Tuning a minibinder against a carboxypeptidase regulatory-like domain

An arginine, with its long, positively charged side chain, stands at one end of an exposed strand in the target, a carboxypeptidase regulatory-like domain-containing protein from Advenella. An 84-residue minibinder lies along that strand. Every structure and outcome described here is computed, and none comes from a measurement.

Target sequence: MNTQFSIRHIQTFLATSALALGLTIGCASTVFAQVQPQSYESIQYITGGIGNAEQNEMKSAEKDYNLHMTFSAVKDQAFLSDVAVQIVDKDNKKIFDAANTGPYLNVKLPDGKYELTATYKGETRKHAFTLAKGKTEKSVLRWPTE

Starting binder sequence: EDTFYDTIPKNINMSIQVDEDGLWVKLFIDDDDNLVLEFSDGTVFKFDLKENLGKTFTVKHKGYEFEVYIGEDEIKLTIRKLEQ

This is the structural model for those sequences.
Amino acid sequence: MNTQFSIRHIQTFLATSALALGLTIGCASTVFAQVQPQSYESIQYITGGIGNAEQNEMKSAEKDYNLHMTFSAVKDQAFLSDVAVQIVDKDNKKIFDAANTGPYLNVKLPDGKYELTATYKGETRKHAFTLAKGKTEKSVLRWPTE
Amino acid sequence: EDTFYDTIPKNINMSIQVDEDGLWVKLFIDDDDNLVLEFSDGTVFKFDLKENLGKTFTVKHKGYEFEVYIGEDEIKLTIRKLEQ
Repeated sequence: MNTQFSIRHIQTFLATSALALGLTIGCASTVFAQVQPQSYESIQYITGGIGNAEQNEMKSAEKDYNLHMTFSAVKDQAFLSDVAVQIVDKDNKKIFDAANTGPYLNVKLPDGKYELTATYKGETRKHAFTLAKGKTEKSVLRWPTE
Repeated sequence: EDTFYDTIPKNINMSIQVDEDGLWVKLFIDDDDNLVLEFSDGTVFKFDLKENLGKTFTVKHKGYEFEVYIGEDEIKLTIRKLEQ
């Protein structure tokens, strides 16, 4: 029996033509919220989520990444940006470093054991986690105020 | 006060910082198809997915209420602080 996995992953690949032909005016289905895949060395990541369009883009991209992070305040669940994140592997080697992330950060890492350090306005959170094949880690980090 | 966290797909380990002083809850589905709520202090609650499909239930721990909905394609967790 086929399991109908109808994830509405709106990975809308509007093929923006790289040709020198004119701009496709009226391509109204394209929503660019400044959420684009990036890399730190060979590690792929994507971050953003300020506003509804970016939130939808971050959610649509989740399936391509095995670490999903959300940054929020404890008191009022406000989404936080400008979070600096570093990730070290089991040998304490820095394998990821990104400033100004959030409110969402998705990272694609090899299987292994890691510790992330997230800093918001000088206050640091550490979180150790393990990535195993076929599993995704979703982590919600919270700061007590503002 | 209510804190809402949404969606725990079957293949996700979800780690949520509950308070600022070291209480975390980890949610995952174990090999026996239970939803497990595992707290950083060692306390564990388990709920059979099939027996609880379509149901909402609540556990209380360390001054918080954890409301869990088990759906066919999602698991929703709501965390509420019990003091004002």

The arginine is the target's Arg142. The binder's second strand and the loop before it pair with the target through backbone hydrogen bonds, from binder Asn11, Asn13, Ser15 and Gln17 to target Thr136, Lys138 and Val140. Each variant is made from the best design so far, called the baseline, and compared with it. All changes are in the binder.

Asp2Glu/Gln17Asp ranks lower than the starting design. Gln17, on the pairing strand, lies against the target's Arg142 and hydrogen-bonds to its backbone, while Asp2, in the opening loop, only grazes target Gln77. The variant cannot be placed reliably on the target. Aspartate may be too short to replace the glutamine, but the two changes are not separated.

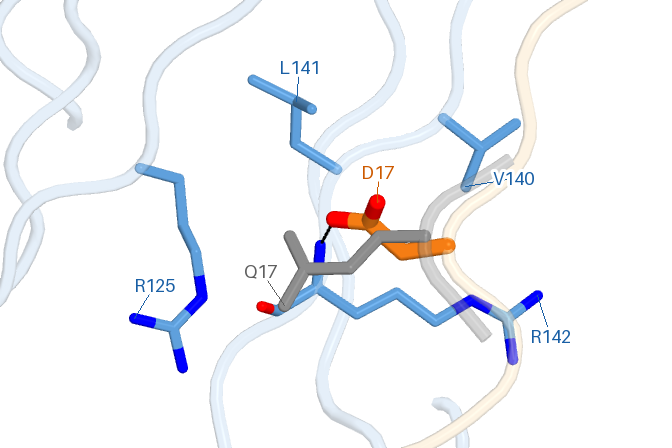
Gln17Asp beside target Arg125, Val140, Leu141 and Arg142, with the old side chain in gray, the new one in orange and target residues in blue. These views use one predicted model apiece and draw its polar contacts as dashes; only those that persist from model to model count as bonds in the text.

Ser15Val/Ile29Val is disfavored by the calculation. Ser15, midway along the pairing strand, hydrogen-bonds to the target's Glu137, which valine's side chain cannot do. Ile29, on the third strand, has no lasting target contact. The variant's position is uncertain, so the missing hydroxyl is only a possible cause.

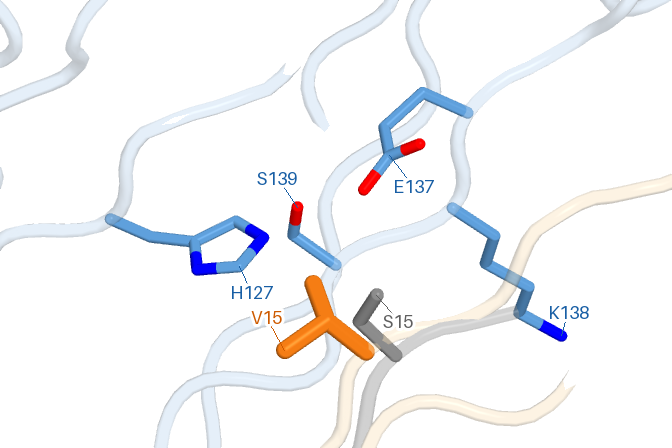
Ser15Val with target His127, Glu137, Lys138 and Ser139.

With Asp2Leu/Ser15Asn, computed binding goes down sharply, and no dependable complex emerges. Asparagine is polar, but its amide differs from serine's hydroxyl in reach and geometry and may not meet target Glu137. Position 2 also trades a charge for a hydrophobic group, so either change could be responsible.

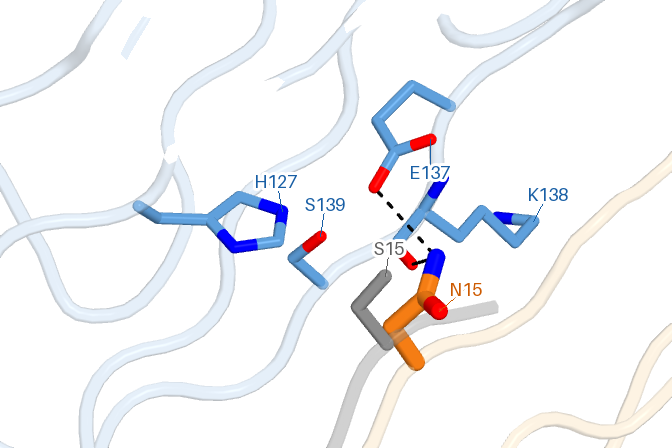
Ser15Asn near target His127, Glu137, Lys138 and Ser139.

Glu20Asp ranks higher and becomes the baseline. In the loop after the pairing strand, Glu20 rests on the target's Pro144. Aspartate keeps that contact and adds a salt bridge to target Arg125 as the binder shifts. The charge is the same, so the gain probably comes from where the shorter side chain holds it.

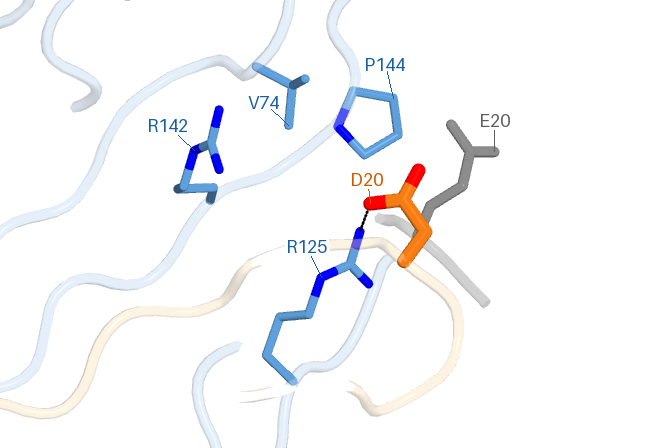
Glu20Asp among target Val74, Arg125, Arg142 and Pro144.

Asn13Lys is expected to be a much weaker binder. Asn13 pairs through its backbone with the target's Thr136 and Lys138, and with lysine there the binder finds no reliable placement. Lysine could in principle make the same backbone bonds, so the contacts do not explain the loss. This single change shows that a side chain can matter even where the backbone does the bonding.

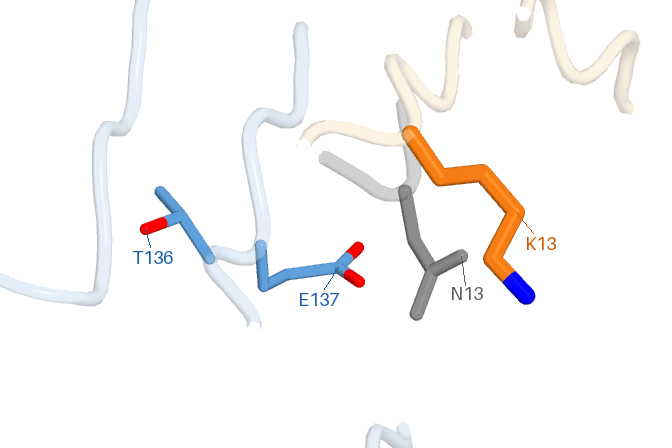
Asn13Lys next to target Thr136 and Glu137.

The calculation strongly disfavors Phe4Leu/Ser15Tyr. In this baseline, Ser15 hydrogen-bonds to the target's His127 and Glu137, and Phe4, on the first strand, makes no steady target contact. Tyrosine is far bulkier than serine, and leucine removes a ring that might support the binder's fold. Without a trustworthy model of the complex, neither can be singled out.

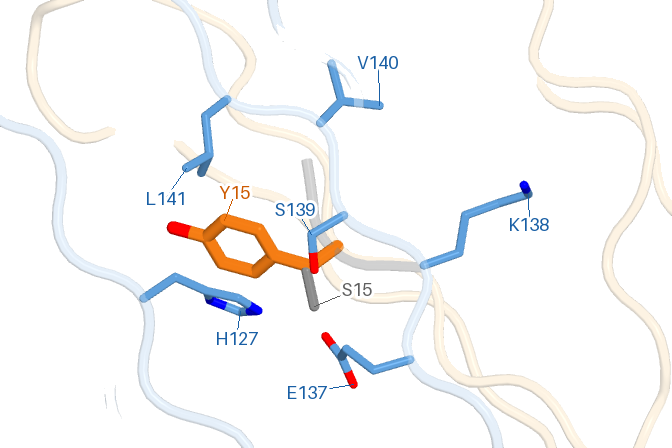
Ser15Tyr with target His127 and the stretch from Glu137 to Leu141.

For Ser15Tyr/Gln17Glu, computed binding goes up, and both changes are carried forward. Tyr15 gives up serine's side-chain hydrogen bonds and lays its ring against the target's His127, Ser139 and Leu141. Glu17 has glutamine's length but adds a negative charge, forming a salt bridge with target Arg125 and touching Leu141. Both positions keep their backbone pairing.

The binder shifts, so that its Asp20 loses the bridge to Arg125 and its Trp24 leaves His127 and Leu141. In effect, the new residues take over those partners. Tyrosine can evidently fit at position 15, which suggests that the preceding loss came from Phe4Leu or that tyrosine needs Glu17 beside it.

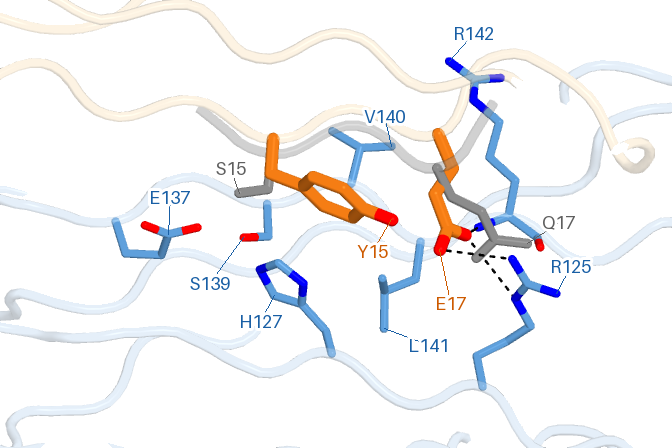
Ser15Tyr/Gln17Glu with target Arg125, His127, Glu137 and Ser139 through Arg142.

Glu1Lys/Ile16Asn ranks far lower, with no well-defined complex. Glu1 merely brushes the target's Gln77, whereas Ile16, on the pairing strand, packs against target Val140. Asparagine puts a polar group into that hydrophobic contact and is less suited to a strand. That is the likelier cause, although the charge reversal at position 1 may contribute.

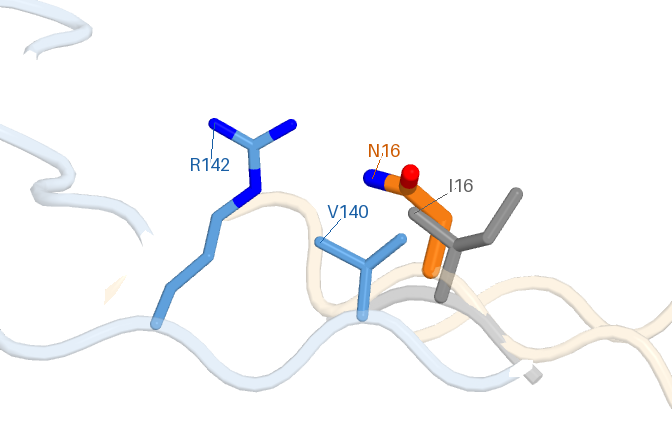
Ile16Asn near target Val140 and Arg142, with the variant overlaid on the earlier design's pose.

Computed binding falls steeply with Asn11Gln/Asn13Gly. Both asparagines make backbone hydrogen bonds to the target's Thr136, and Asn13 also pairs with Lys138. The variant has no settled position. Glycine may loosen the strand, and the longer glutamine may fit the preceding loop poorly.

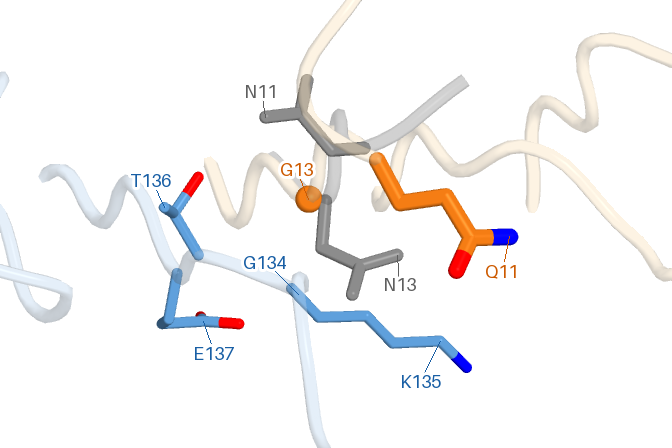
Asn11Gln/Asn13Gly alongside target Gly134, Lys135, Thr136 and Glu137.

Glu1Phe/Phe4Thr is expected to be a weaker binder. Phe1 gains packing against the target's Gln77, and the binder shifts. However, Phe4 packs on target Val140 in the current baseline, and the small threonine loses that contact. A ring on a loose chain end seems a poor exchange for one on the first strand.

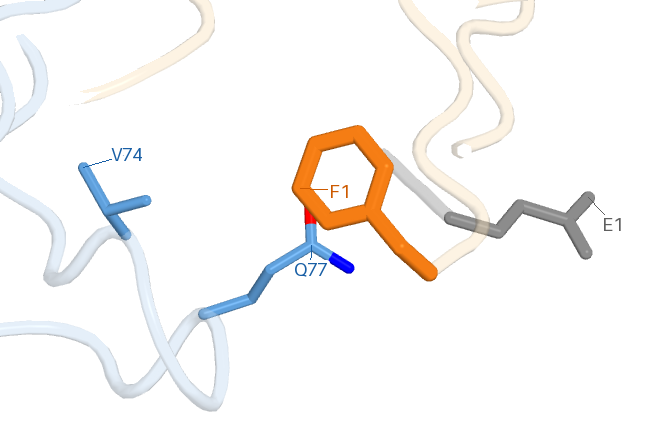
Glu1Phe with target Val74 and Gln77.

Asn11Ser/Glu17Asp is heavily disfavored by the calculation, which cannot place it with confidence. Aspartate keeps the charge of Glu17 but is one carbon shorter, so it may fail to reach target Arg125 or to pack on Leu141. Serine also shortens the loop residue that pairs with target Thr136. Aspartate at 17 has now appeared in two lower-ranking variants, though never alone.

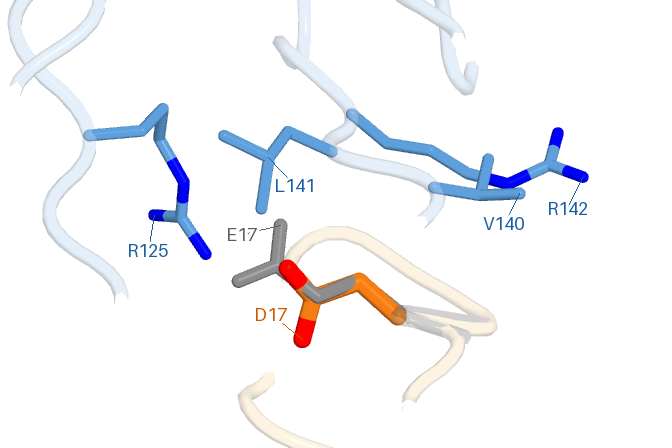
Glu17Asp by target Arg125, Val140, Leu141 and Arg142, with the variant superposed on the earlier design's pose.

Met14Glu/Glu17Thr ranks much lower, again without a reliable complex. Threonine has neither the charge nor the length for a salt bridge to the target's Arg125. Met14, on the pairing strand, lightly touches target Lys138. Glutamate might seem a good partner for that lysine, but the variant gives no evidence of such a bridge.

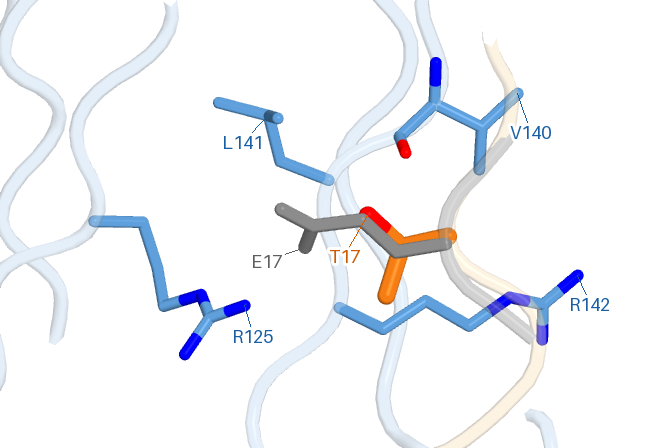
Glu17Thr by target Arg125, Val140, Leu141 and Arg142, with the variant set on the earlier design's pose.

Ile12His/Lys60Glu is favored by the calculation and becomes the new baseline. At the start of the pairing strand, His12 packs against the target's Thr136, which Ile12 only skims. Position 60, on the sixth strand, makes no steady target contact with either residue. Elsewhere, binder Asp6 gains a salt bridge to target Lys138, and Glu17 moves its packing from Arg142 to Arg125. The polar ring may suit threonine better, and a more negative binder may suit this lysine- and arginine-rich site, but the credit cannot be divided.

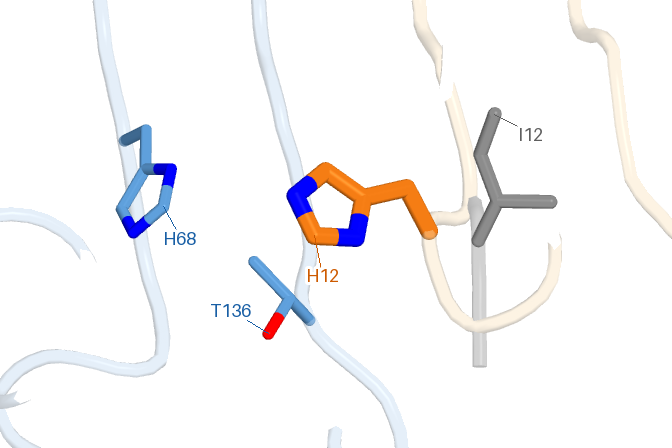
Ile12His with target His68 and Thr136.

Asp2Glu/Tyr15Ser sends computed binding far down. Ser15 recovers its hydrogen bond to the target's Glu137, binder Trp24 returns to His127 and Leu141, and Glu2 makes a backbone hydrogen bond with target Gln77. Against this, the tyrosine's packing disappears, Glu17 leaves Leu141, and Asn11 loses its bonds to target Gly134 and Thr136. The ring appears to help seat the whole strand, although Asp2Glu may share in the loss.

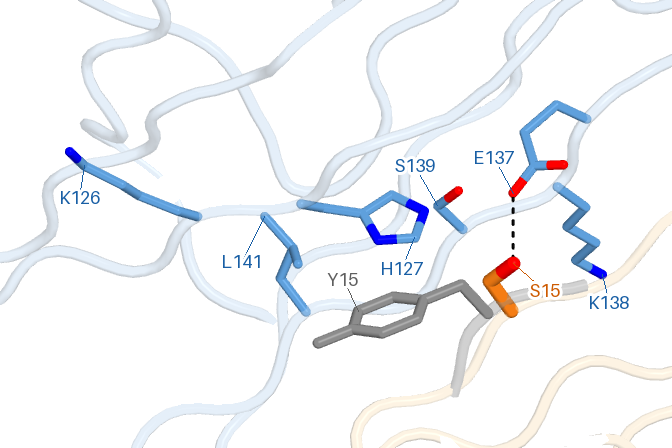
Tyr15Ser among target Lys126, His127, Glu137, Lys138, Ser139 and Leu141.

Asp20Gln is expected to be a far weaker binder. Asp20 now packs on the target's Val74 and Pro144, close to the like charge of Glu146. A neutral amide should relieve that repulsion, yet the complex becomes uncertain. Since glutamate also ranks below aspartate here, the loop may need a short side chain, though the contacts do not establish why.

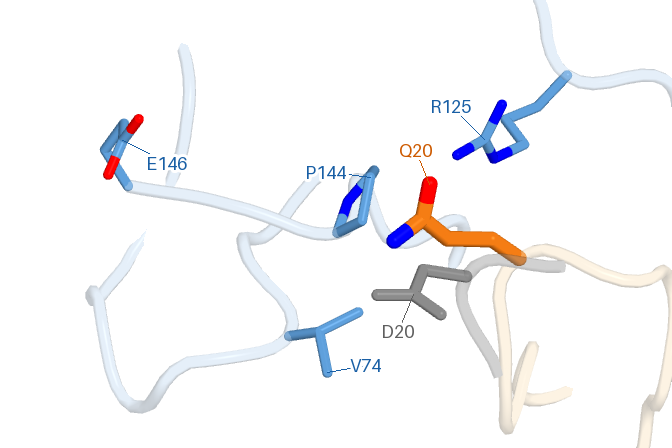
Asp20Gln with target Val74, Arg125, Pro144 and Glu146.

Lys10Glu/Asp20Val also ranks far lower. The binder adopts a different pose, in which Val20 has left the target's Val74 and Pro144 and only grazes Gly134 and Lys135, at the opposite end of the site. Loop residue Lys10 lightly touches target Lys135, but Glu10 makes no lasting contact despite its complementary charge. Shortness alone may not suffice at position 20, although the accompanying change clouds that reading.

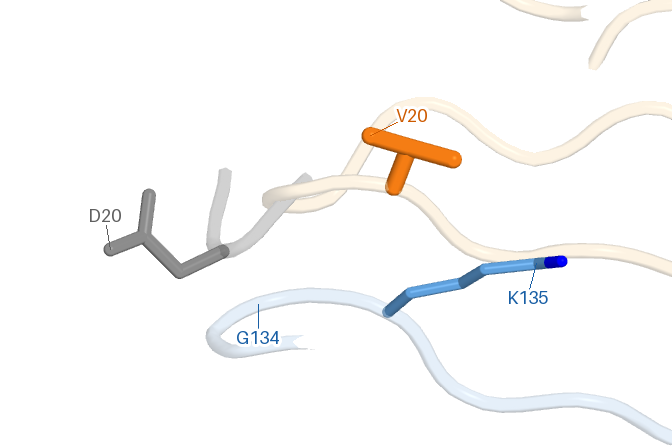
Asp20Val near target Gly134 and Lys135, with the old binder laid onto the new pose.

The best design overall carries Ile12His/Ser15Tyr/Gln17Glu/Glu20Asp/Lys60Glu. It ranks far higher than the starting design, and its interface is predicted with confidence.

Final binder sequence: EDTFYDTIPKNHNMYIEVDDDGLWVKLFIDDDDNLVLEFSDGTVFKFDLKENLGKTFTVEHKGYEFEVYIGEDEIKLTIRKLEQ

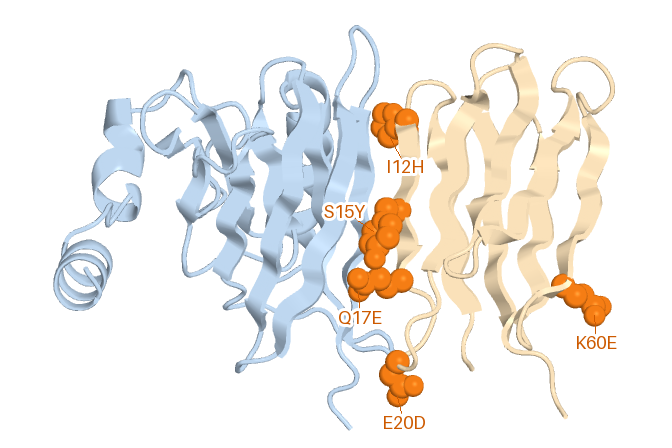
The whole final complex, with the target in pale blue, the binder in pale orange and the side chains that differ from the start as orange spheres.

The predictions favor a binder that pairs its backbone, at positions 11, 13, 15 and 17, with the target's strand from Thr136 to Arg142. Along that strand they favor tyrosine at 15 to cover target His127, Ser139 and Leu141, together with glutamate at 17 to reach Arg125. Hydrophobic Phe4 and Ile16 pack on target Val140, and Asp6 offers a negative charge to Lys138. Histidine at 12 fits against Thr136, though its benefit is seen only together with Glu60.

The clearest preferences, drawn from single changes, are aspartate over glutamate or glutamine at 20 and asparagine over lysine at 13. Paired changes also argue against shortening residue 17, replacing Asn11 or Phe4, putting glycine in the pairing strand, or making residue 16 polar. Charges chosen only because an opposite charge lies nearby bring no predicted gain in the variants tried at 10 and 14. What the calculation favors is a well-paired strand whose side chains have the length and shape to reach their partners.